Designing a nanobody against a NIPSNAP domain-containing protein

The target is a NIPSNAP domain-containing protein from Paenibacillaceae.

Target sequence: MKGRGAMFKCFVEYRIASEHCSAYTQWMKARLVDNPHVHLYEGTEQPGLYVEVWEAATEGAAEQMKKERCDERSAWHEMTCWVPGGPSKVHAWIFRAV

Starting nanobody, numbered sequentially along the chain: EVKLVESGGGLVQPGGSLRLSCAASGSFAKITLVGWYRQTPGKQRDLVADINKDGKAYYGDSVKGRFTISRDNTKNTVYLQMNSLKPEDTAVYYCYGYYDTNTLYWGQGTQVTVSS

The two are predicted to dock like this:
């Protein structure tokens, strides 16, 4: 398909325990180097709350990113040891640009 | 208006190499993320590789170590060097580009066929 298309994003939200934020930040910085479609944000009034924004050019790609991001066998799973409540507290949603 | 034009596809034997090019017309300096998706019949397009303005690149697991994406800002062109090609790499490869995070553009696609 040629021309302008719809944008999709996968949002991943979690909290990092305050005593682990330094380790998390260093780990995440290394991850972001190889993932140019991922952008990281911290809550301005909620220290330790993070949102990842994953940019995808198709809905299918966004679904695959979500699956990979949340797969317990992926390297991404390592950060769940820093999340209060564990892996079940890493939340992900896919949105289409309007 | 921005147009993305792919070239370099074709028929190649397993183990062979191809180099895809994607030339952008218009405002290449405004492309924040550019890369390649591929699509096989009956499947959705899958992200193959992309690269940002700073040269940071992502590769899908199935192509990591075999494919290399690069960007030539002076020629407004992105390249995908595909080595050690496998029949599973057979697909239509689409160039895509994100402009100012608000706009997404697609090329027309170029066929890559890997068969003995």
């Amino acid at each position: 398909m040629k021309g302008r298309g719809a944008m999709f994003k996968c949002f991943v939200e979690y909290r990092i325990a305050s005593e682990h934020c330094s380790a998390y930040t260093q780990w995440m910085k290394a991850r972001l180097v190889d993932n140019p479609h991922v952008h990281l944000y911290e809550g301005t009034e909620q220290p330790g709350l993070y949102v990842e924004v994953w940019e995808a050019a198709t809905e299918g790609a966004a679904e695959q990113m979500k699956k990979e991001r949340c797969d317990e066998r992926s390297a991404w799973h390592e950060m769940t040891c820093w999340v209060p409540g564990g892996p079940s507290k890493v939340h992900a949603w896919i949105f289409r640009a309007v | 208006e921005v147009k993305l034009v792919e070239s370099g596809g074709g028929l190649v034997q397993p183990g062979g190499s191809l180099r895809l090019s994607c030339a952008a017309s218009g405002s290449f300096a405004k492309i924040t993320l550019v890369g390649w998706y591929r699509q096989t019949p009956g499947k959705q397009r899958d992200l193959v590789a992309d690269i940002n303005k700073d040269g940071k690149a992502y590769y899908g697991d199935s192509v990591k170590g075999r494919f290399t994406i690069s960007r030539d800002n002076t020629k407004n062109t992105v390249y995908l060097q595909m080595n050690s090609l496998k029949p599973e790499d057979t697909a239509v490869y689409y160039c895509y580009g994100y402009y100012d995070t608000n706009t997404l553009y697609w090329g027309q696609g170029t066929q890559v066929t890997v068969s003995s």

All structures and outcomes here are computed predictions, and none has been measured.

1. What happens with N52→T/N102→S/T103→D/L104→I? In the binder's CDR2, N52 rests on target P36. In CDR3, N102 grazes target R4 and M7, T103 lies against R4, and L104 pairs backbones with target G5 while contacting M7 and A57. Result: The variant is disfavored by the calculation, and the starting design remains the current lead. No reliable bound structure emerges, so the loss cannot be traced to any one substitution.

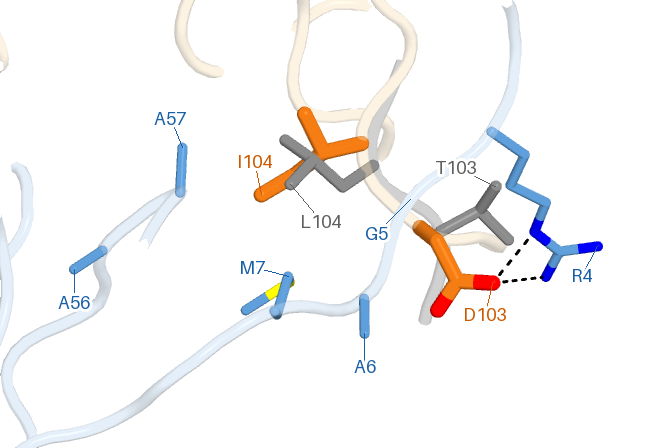
L104→I and T103→D near target R4, G5, M7 and A57, with old side chains gray, new ones orange and target residues blue. These views use one predicted model apiece and draw its polar contacts as dashes; the text goes by what most predictions agree on, which may be fewer bonds.

2. How does L33→V/D50→H/N52→H/L104→Y fare? L33 in CDR1 sits against target P36 and H37, which D50 in CDR2 only brushes. N52 meets target P36, and L104 lies along target G5, M7 and A57. Result: This is a predicted loss, and it is set aside. The binder's placement is too uncertain for new contacts to be read.

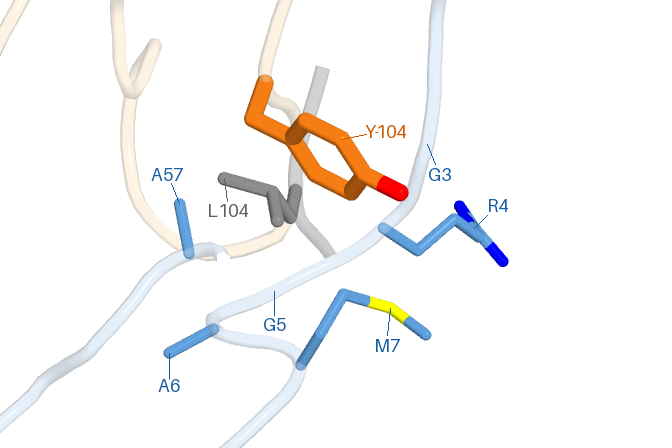
L104→Y beside target G3, R4, G5, M7 and A57.

3. What does Y105→S do? This CDR3 tyrosine leans on target G3 and R4. Result: Predicted affinity is essentially unchanged, and the current lead stays. Serine keeps only a faint contact with target R4, while binder D61 no longer lies near the like-charged target E68. The ring seems dispensable here, although relief of that repulsion could mask a cost.

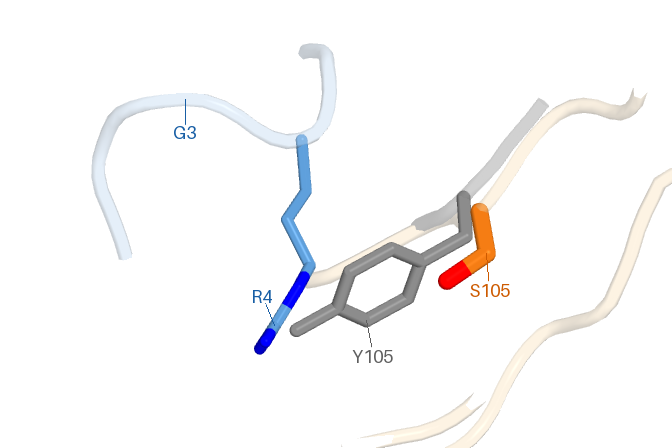
Y105→S beside target G3 and R4.

4. What about Y58→F/Y96→E? Y58 in CDR2 covers the target loop N35, P36 and H37, and Y96 at the base of CDR3 rests on target A57. Result: The pair is computed to be unfavorable and is dropped. There is no trustworthy model of the complex. Putting a charge against an alanine's methyl group is a plausible cause, but this variant cannot separate the two substitutions.

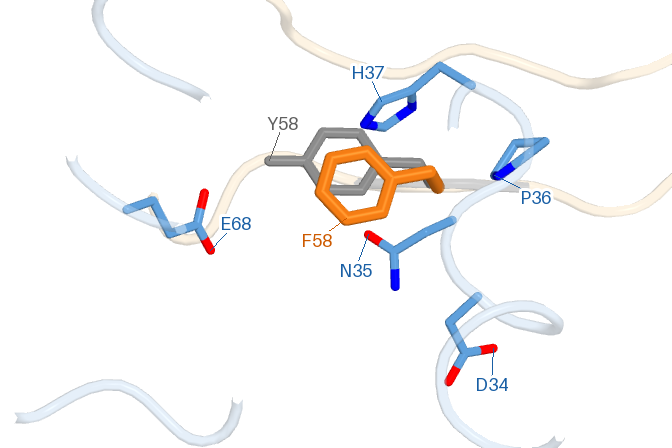
Y58→F near target N35, P36 and H37, with the variant superimposed on the earlier design's pose.

5. What follows from N102→D/T103→E in CDR3? N102 makes glancing contact with target R4 and M7, and T103 sits against R4. Result: The pair is expected to enhance affinity greatly, and this variant becomes the current lead. E103 forms a salt bridge with target R4, and D102 lightly touches target K9. Elsewhere, binder D50 gains a hydrogen bond to target H37, binder D61 is no longer near target E68, and binder Y98 loses its hydrogen bond to the backbone of target A56. Matching acidic side chains to a basic stretch of the target probably helps, though neither substitution is tested alone.

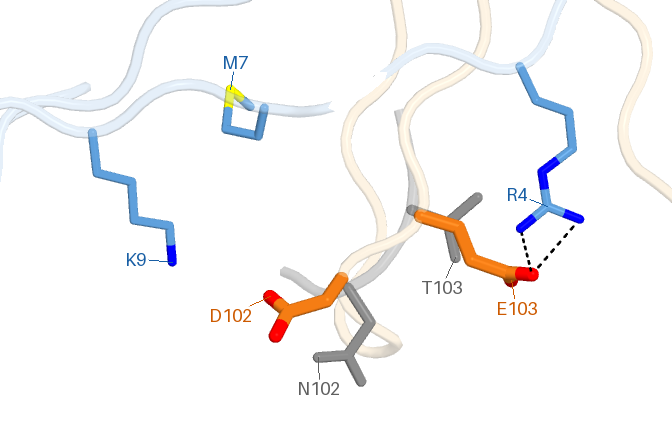
T103→E and N102→D with target R4, M7 and K9.

6. Where does K56→R/L104→T take the design? K56 in CDR2 skims target V33 and P36. L104 pairs backbones with target G5 and also contacts A6, M7 and A57. Result: The calculation strongly disfavors this variant, so the current lead stands. R56 settles against target V33. T104 keeps the backbone pairing and the A57 contact and adds a hydrogen bond to the G5 backbone, but gives up leucine's packing along G5, A6 and M7. In this setting, the polar contact may not repay the lost nonpolar surface.

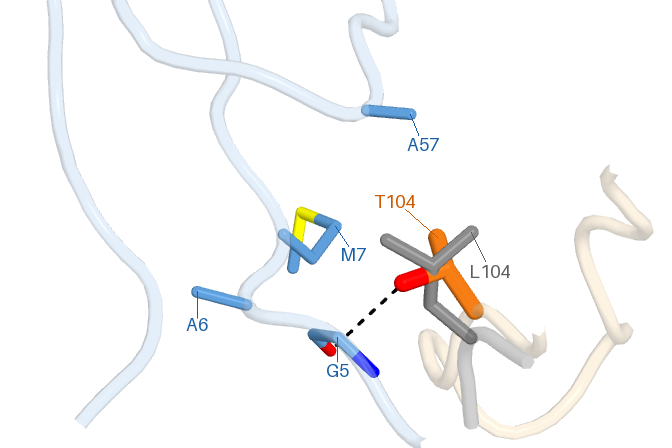
L104→T among target G5, A6, M7 and A57.

7. What does Y58→F do on its own? In the current lead, this tyrosine lies over target P36 and H37. Result: The calculation sees no appreciable change, and Y58 is kept. Phenylalanine makes the same contacts, suggesting that the hydroxyl contributes little. That makes Y96→E the likelier source of the loss in variant 4.

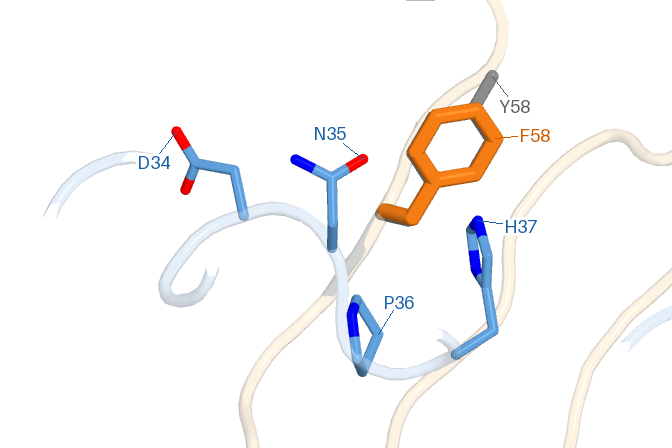
Y58→F beside target N35, P36 and H37.

8. How does A29→D/K56→R/Y98→F/L104→T compare? A29 in CDR1 has no lasting contact with the target, and K56 skims target V33 and P36. Y98 in CDR3 meets target M7 and E55 and hydrogen-bonds to K9, while L104 lies along target G5 to M7 and against A57. Result: The set is a predicted gain, and it is carried forward as the current lead. D29 makes no steady contact, and R56 rests on target V33. F98 loses the K9 hydrogen bond but fits against target M7, E55, A56 and A57. T104 keeps the G5 pairing and now hydrogen-bonds to the backbone of target A6 and M7, while binder D102 pairs backbones with M7. Since K56→R/L104→T is disfavored in variant 6, the difference lies with A29→D, Y98→F or both. Perhaps F98 supplies nonpolar contact that threonine cannot and lets CDR3 align more closely with the target strand.

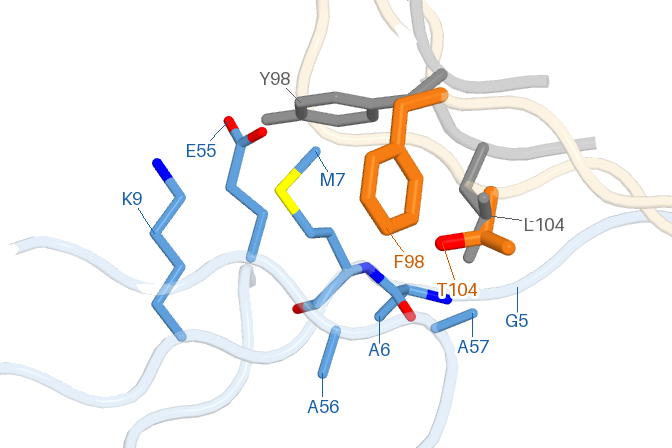
L104→T and Y98→F among target G5, A6, M7, K9, E55, A56 and A57.

9. What is the effect of D50→N/Y99→P? D50 hydrogen-bonds to target H37, and Y99 in CDR3 just reaches target M7. Result: The pair is computed to be roughly neutral and is not adopted. N50 preserves the hydrogen bond, which apparently needs no negative charge. P99 has no persistent contact with the target.

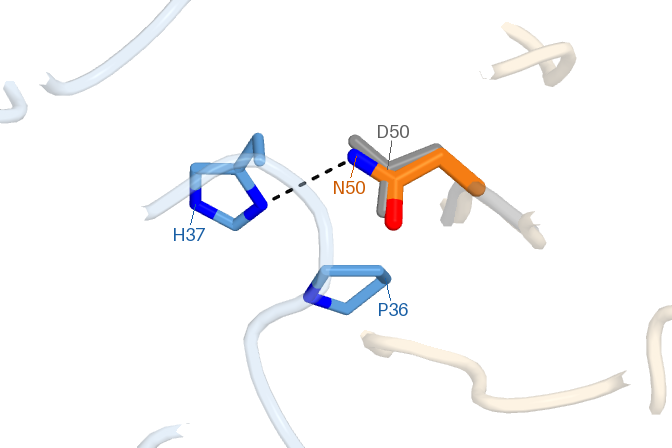
D50→N next to target P36 and H37.

10. What does Y58→F do in this background? The tyrosine now contacts target N35 as well as P36 and H37. Result: Expected affinity stays about level, and the current lead is retained. F58 covers the same loop, again suggesting that the ring matters more than its hydroxyl.

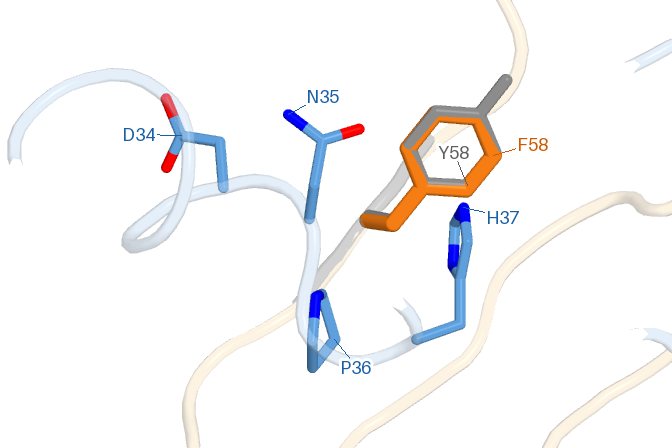
Y58→F with target N35, P36 and H37.

11. What comes of Y58→R/Y99→H/D102→E/T104→I? Y58 covers target N35 to H37, and Y99 grazes target M7. D102 pairs backbones with target M7 and forms a salt bridge with K9. T104 hydrogen-bonds to the backbone of target G5, A6 and M7 and touches A57. Result: These substitutions are expected to reduce affinity sharply, and none is kept. H99 and E102 largely preserve the old contacts. R58 hydrogen-bonds to target H37 but leaves N35, and I104, which has no hydroxyl, loses the bonds to target A6 and M7. Hydrogen bonds from binder D50 to target H37 and from framework Y37 to the target A57 backbone also disappear. The loss may reflect disruption in several places at once.

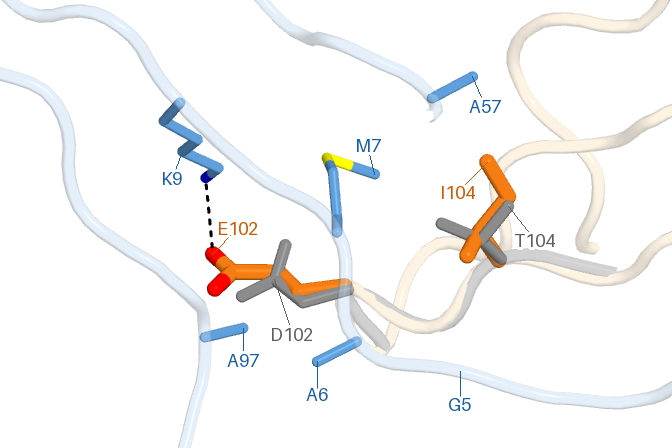
T104→I and D102→E near target G5, A6, M7, K9 and A57.

12. How does the calculation treat T104→P/Y105→D? T104 is hydrogen-bonded along the backbone of target G5 to M7, and Y105 both lies against and hydrogen-bonds to target R4. Result: The variant is computed to be unfavorable, leaving the current lead in place. P104 makes no steady contact, D105 only brushes target G3, and binder D102 loses its pairing with target M7. Proline has no backbone NH to donate, so it probably breaks the strand pairing, though Y105→D may contribute too.

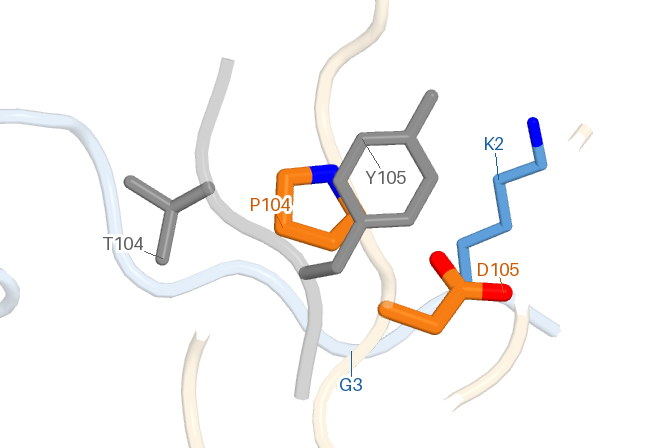
T104→P and Y105→D near target K2 and G3, with the earlier binder superimposed on the new pose.

13. What happens with L33→V/Y96→R? L33 rests on target P36 and H37, and Y96 on target A57. Result: A large loss is predicted, and the pair is discarded. No dependable binding arrangement is found. As in variant 4, a charge at binder position 96 may suit target A57 poorly, but L33→V also appears in the disfavored variant 2, so either could be responsible.

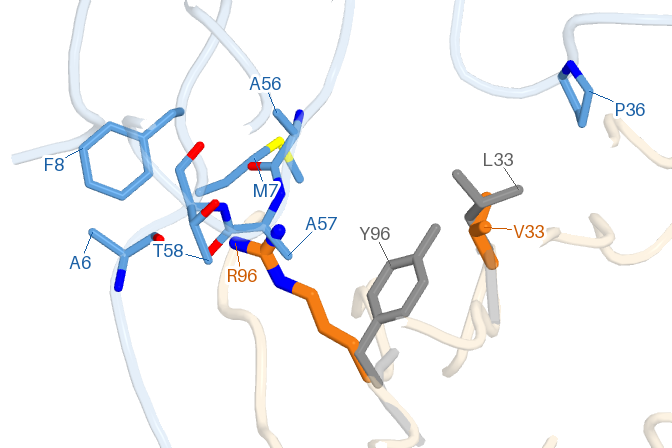
L33→V and Y96→R near target M7, P36, A57 and T58, with the variant superimposed on the earlier design's pose.

14. What does Y99→T do? The tyrosine has only a marginal contact with target M7. Result: This substitution is favored by the calculation and joins the current lead. T99 touches target M7 just as lightly. Binder D102 now lies against M7, but also comes near the like-charged target E55. The contacts do not clearly explain the gain, which may come indirectly from the shape of the loop.

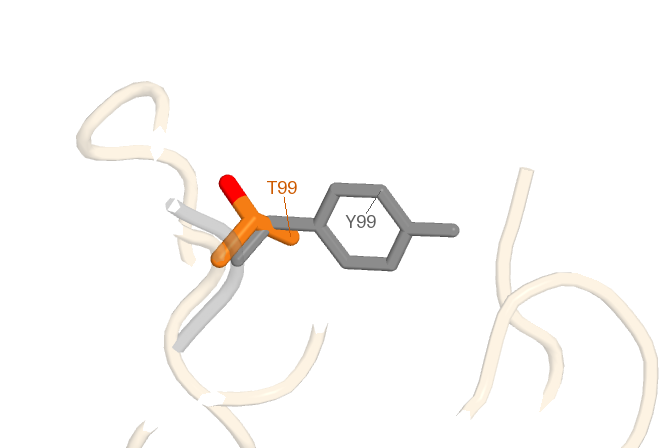
Y99→T, with no target residue close enough to be drawn.

15. How does D50→L/F98→L/E103→W/T104→H fare? D50 hydrogen-bonds to target H37, and F98 fits against target M7 and E55 to A57. E103 forms the salt bridge with target R4, and T104 bonds along the backbone of target G5 to M7. Result: Affinity is expected to fall steeply, so the current lead holds. L50 and W103 still touch target H37 and R4, respectively, but the hydrogen bond and salt bridge are gone. L98 shifts to target G5, H104 pairs backbones with target G3 instead of G5, and binder D102 loses its pairing with target M7. CDR3 appears to slip out of register, and the new packing seemingly fails to compensate.

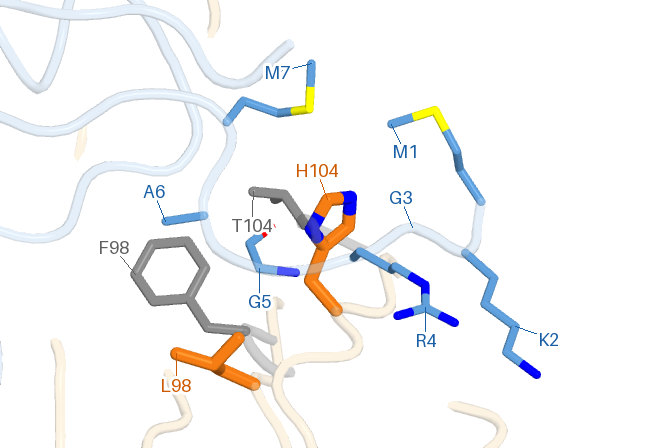
T104→H and F98→L along target M1 to M7.

16. What about T99→G? The threonine makes only slight contact with target M7. Result: The calculation finds little difference, and T99 stays. Glycine grazes target M7 in the same way, so the gain in variant 14 probably does not depend on a specific threonine contact.

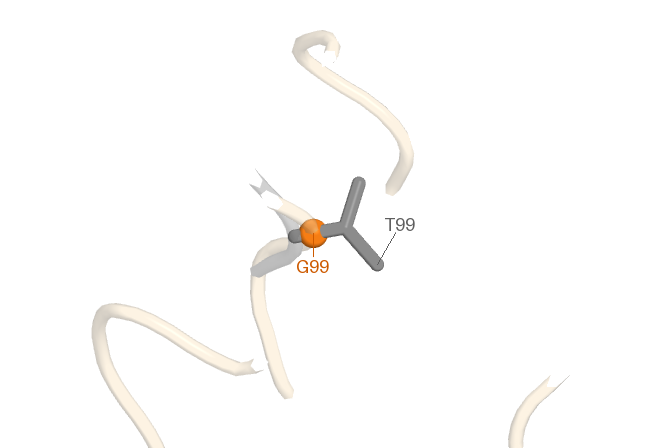
T99→G, with no target residue near enough to be shown.

The best design overall is variant 14, which carries A29→D/K56→R/Y98→F/Y99→T/N102→D/E103 in place of T103/L104→T. The calculation favors it strongly over the starting design and models its interface with confidence.

Final sequence: EVKLVESGGGLVQPGGSLRLSCAASGSFDKITLVGWYRQTPGKQRDLVADINKDGRAYYGDSVKGRFTISRDNTKNTVYLQMNSLKPEDTAVYYCYGFTDTDETYWGQGTQVTVSS

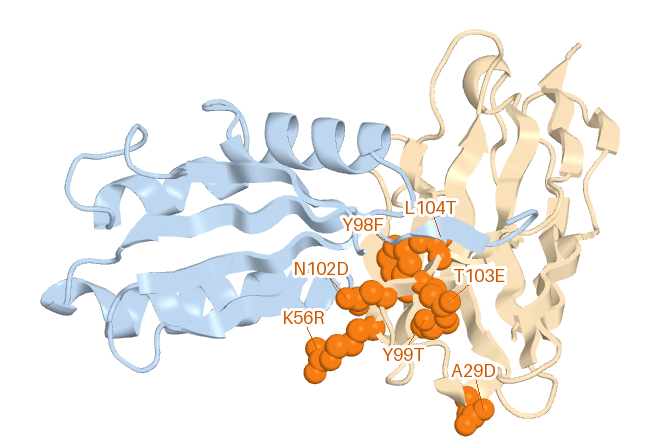
The whole final complex, with the target pale blue, the binder pale orange and side chains that differ from the start shown as orange spheres.

What does this target want from a binder? The predictions favor a CDR3 that runs along the target's N-terminal segment, with binder W106, T104 and D102 pairing backbones with target G3, G5 and M7. They favor acidic side chains at binder positions 102 and 103, facing target K9 and R4. Threonine at 104 adds hydrogen bonds to the target backbone, but is favored only in a combination that includes F98 and D29.

Around target A57, the favored design places aromatic rings: binder Y37, Y96, F98 and W106. At the target's N35 to H37 loop, it keeps binder L33 and N52, a tyrosine or phenylalanine at 58, and a hydrogen-bonding aspartate or asparagine at 50. Binder position 99 hardly engages the target, and threonine or glycine serves there, while 105 tolerates serine in the starting design.

The predictions argue against a charge at binder position 96, proline or a bulky ring at 104, and trading the polar contacts at 50 and 103 for hydrophobic bulk. Each of these warnings comes from variants with several substitutions, so it is an inference about the individual position.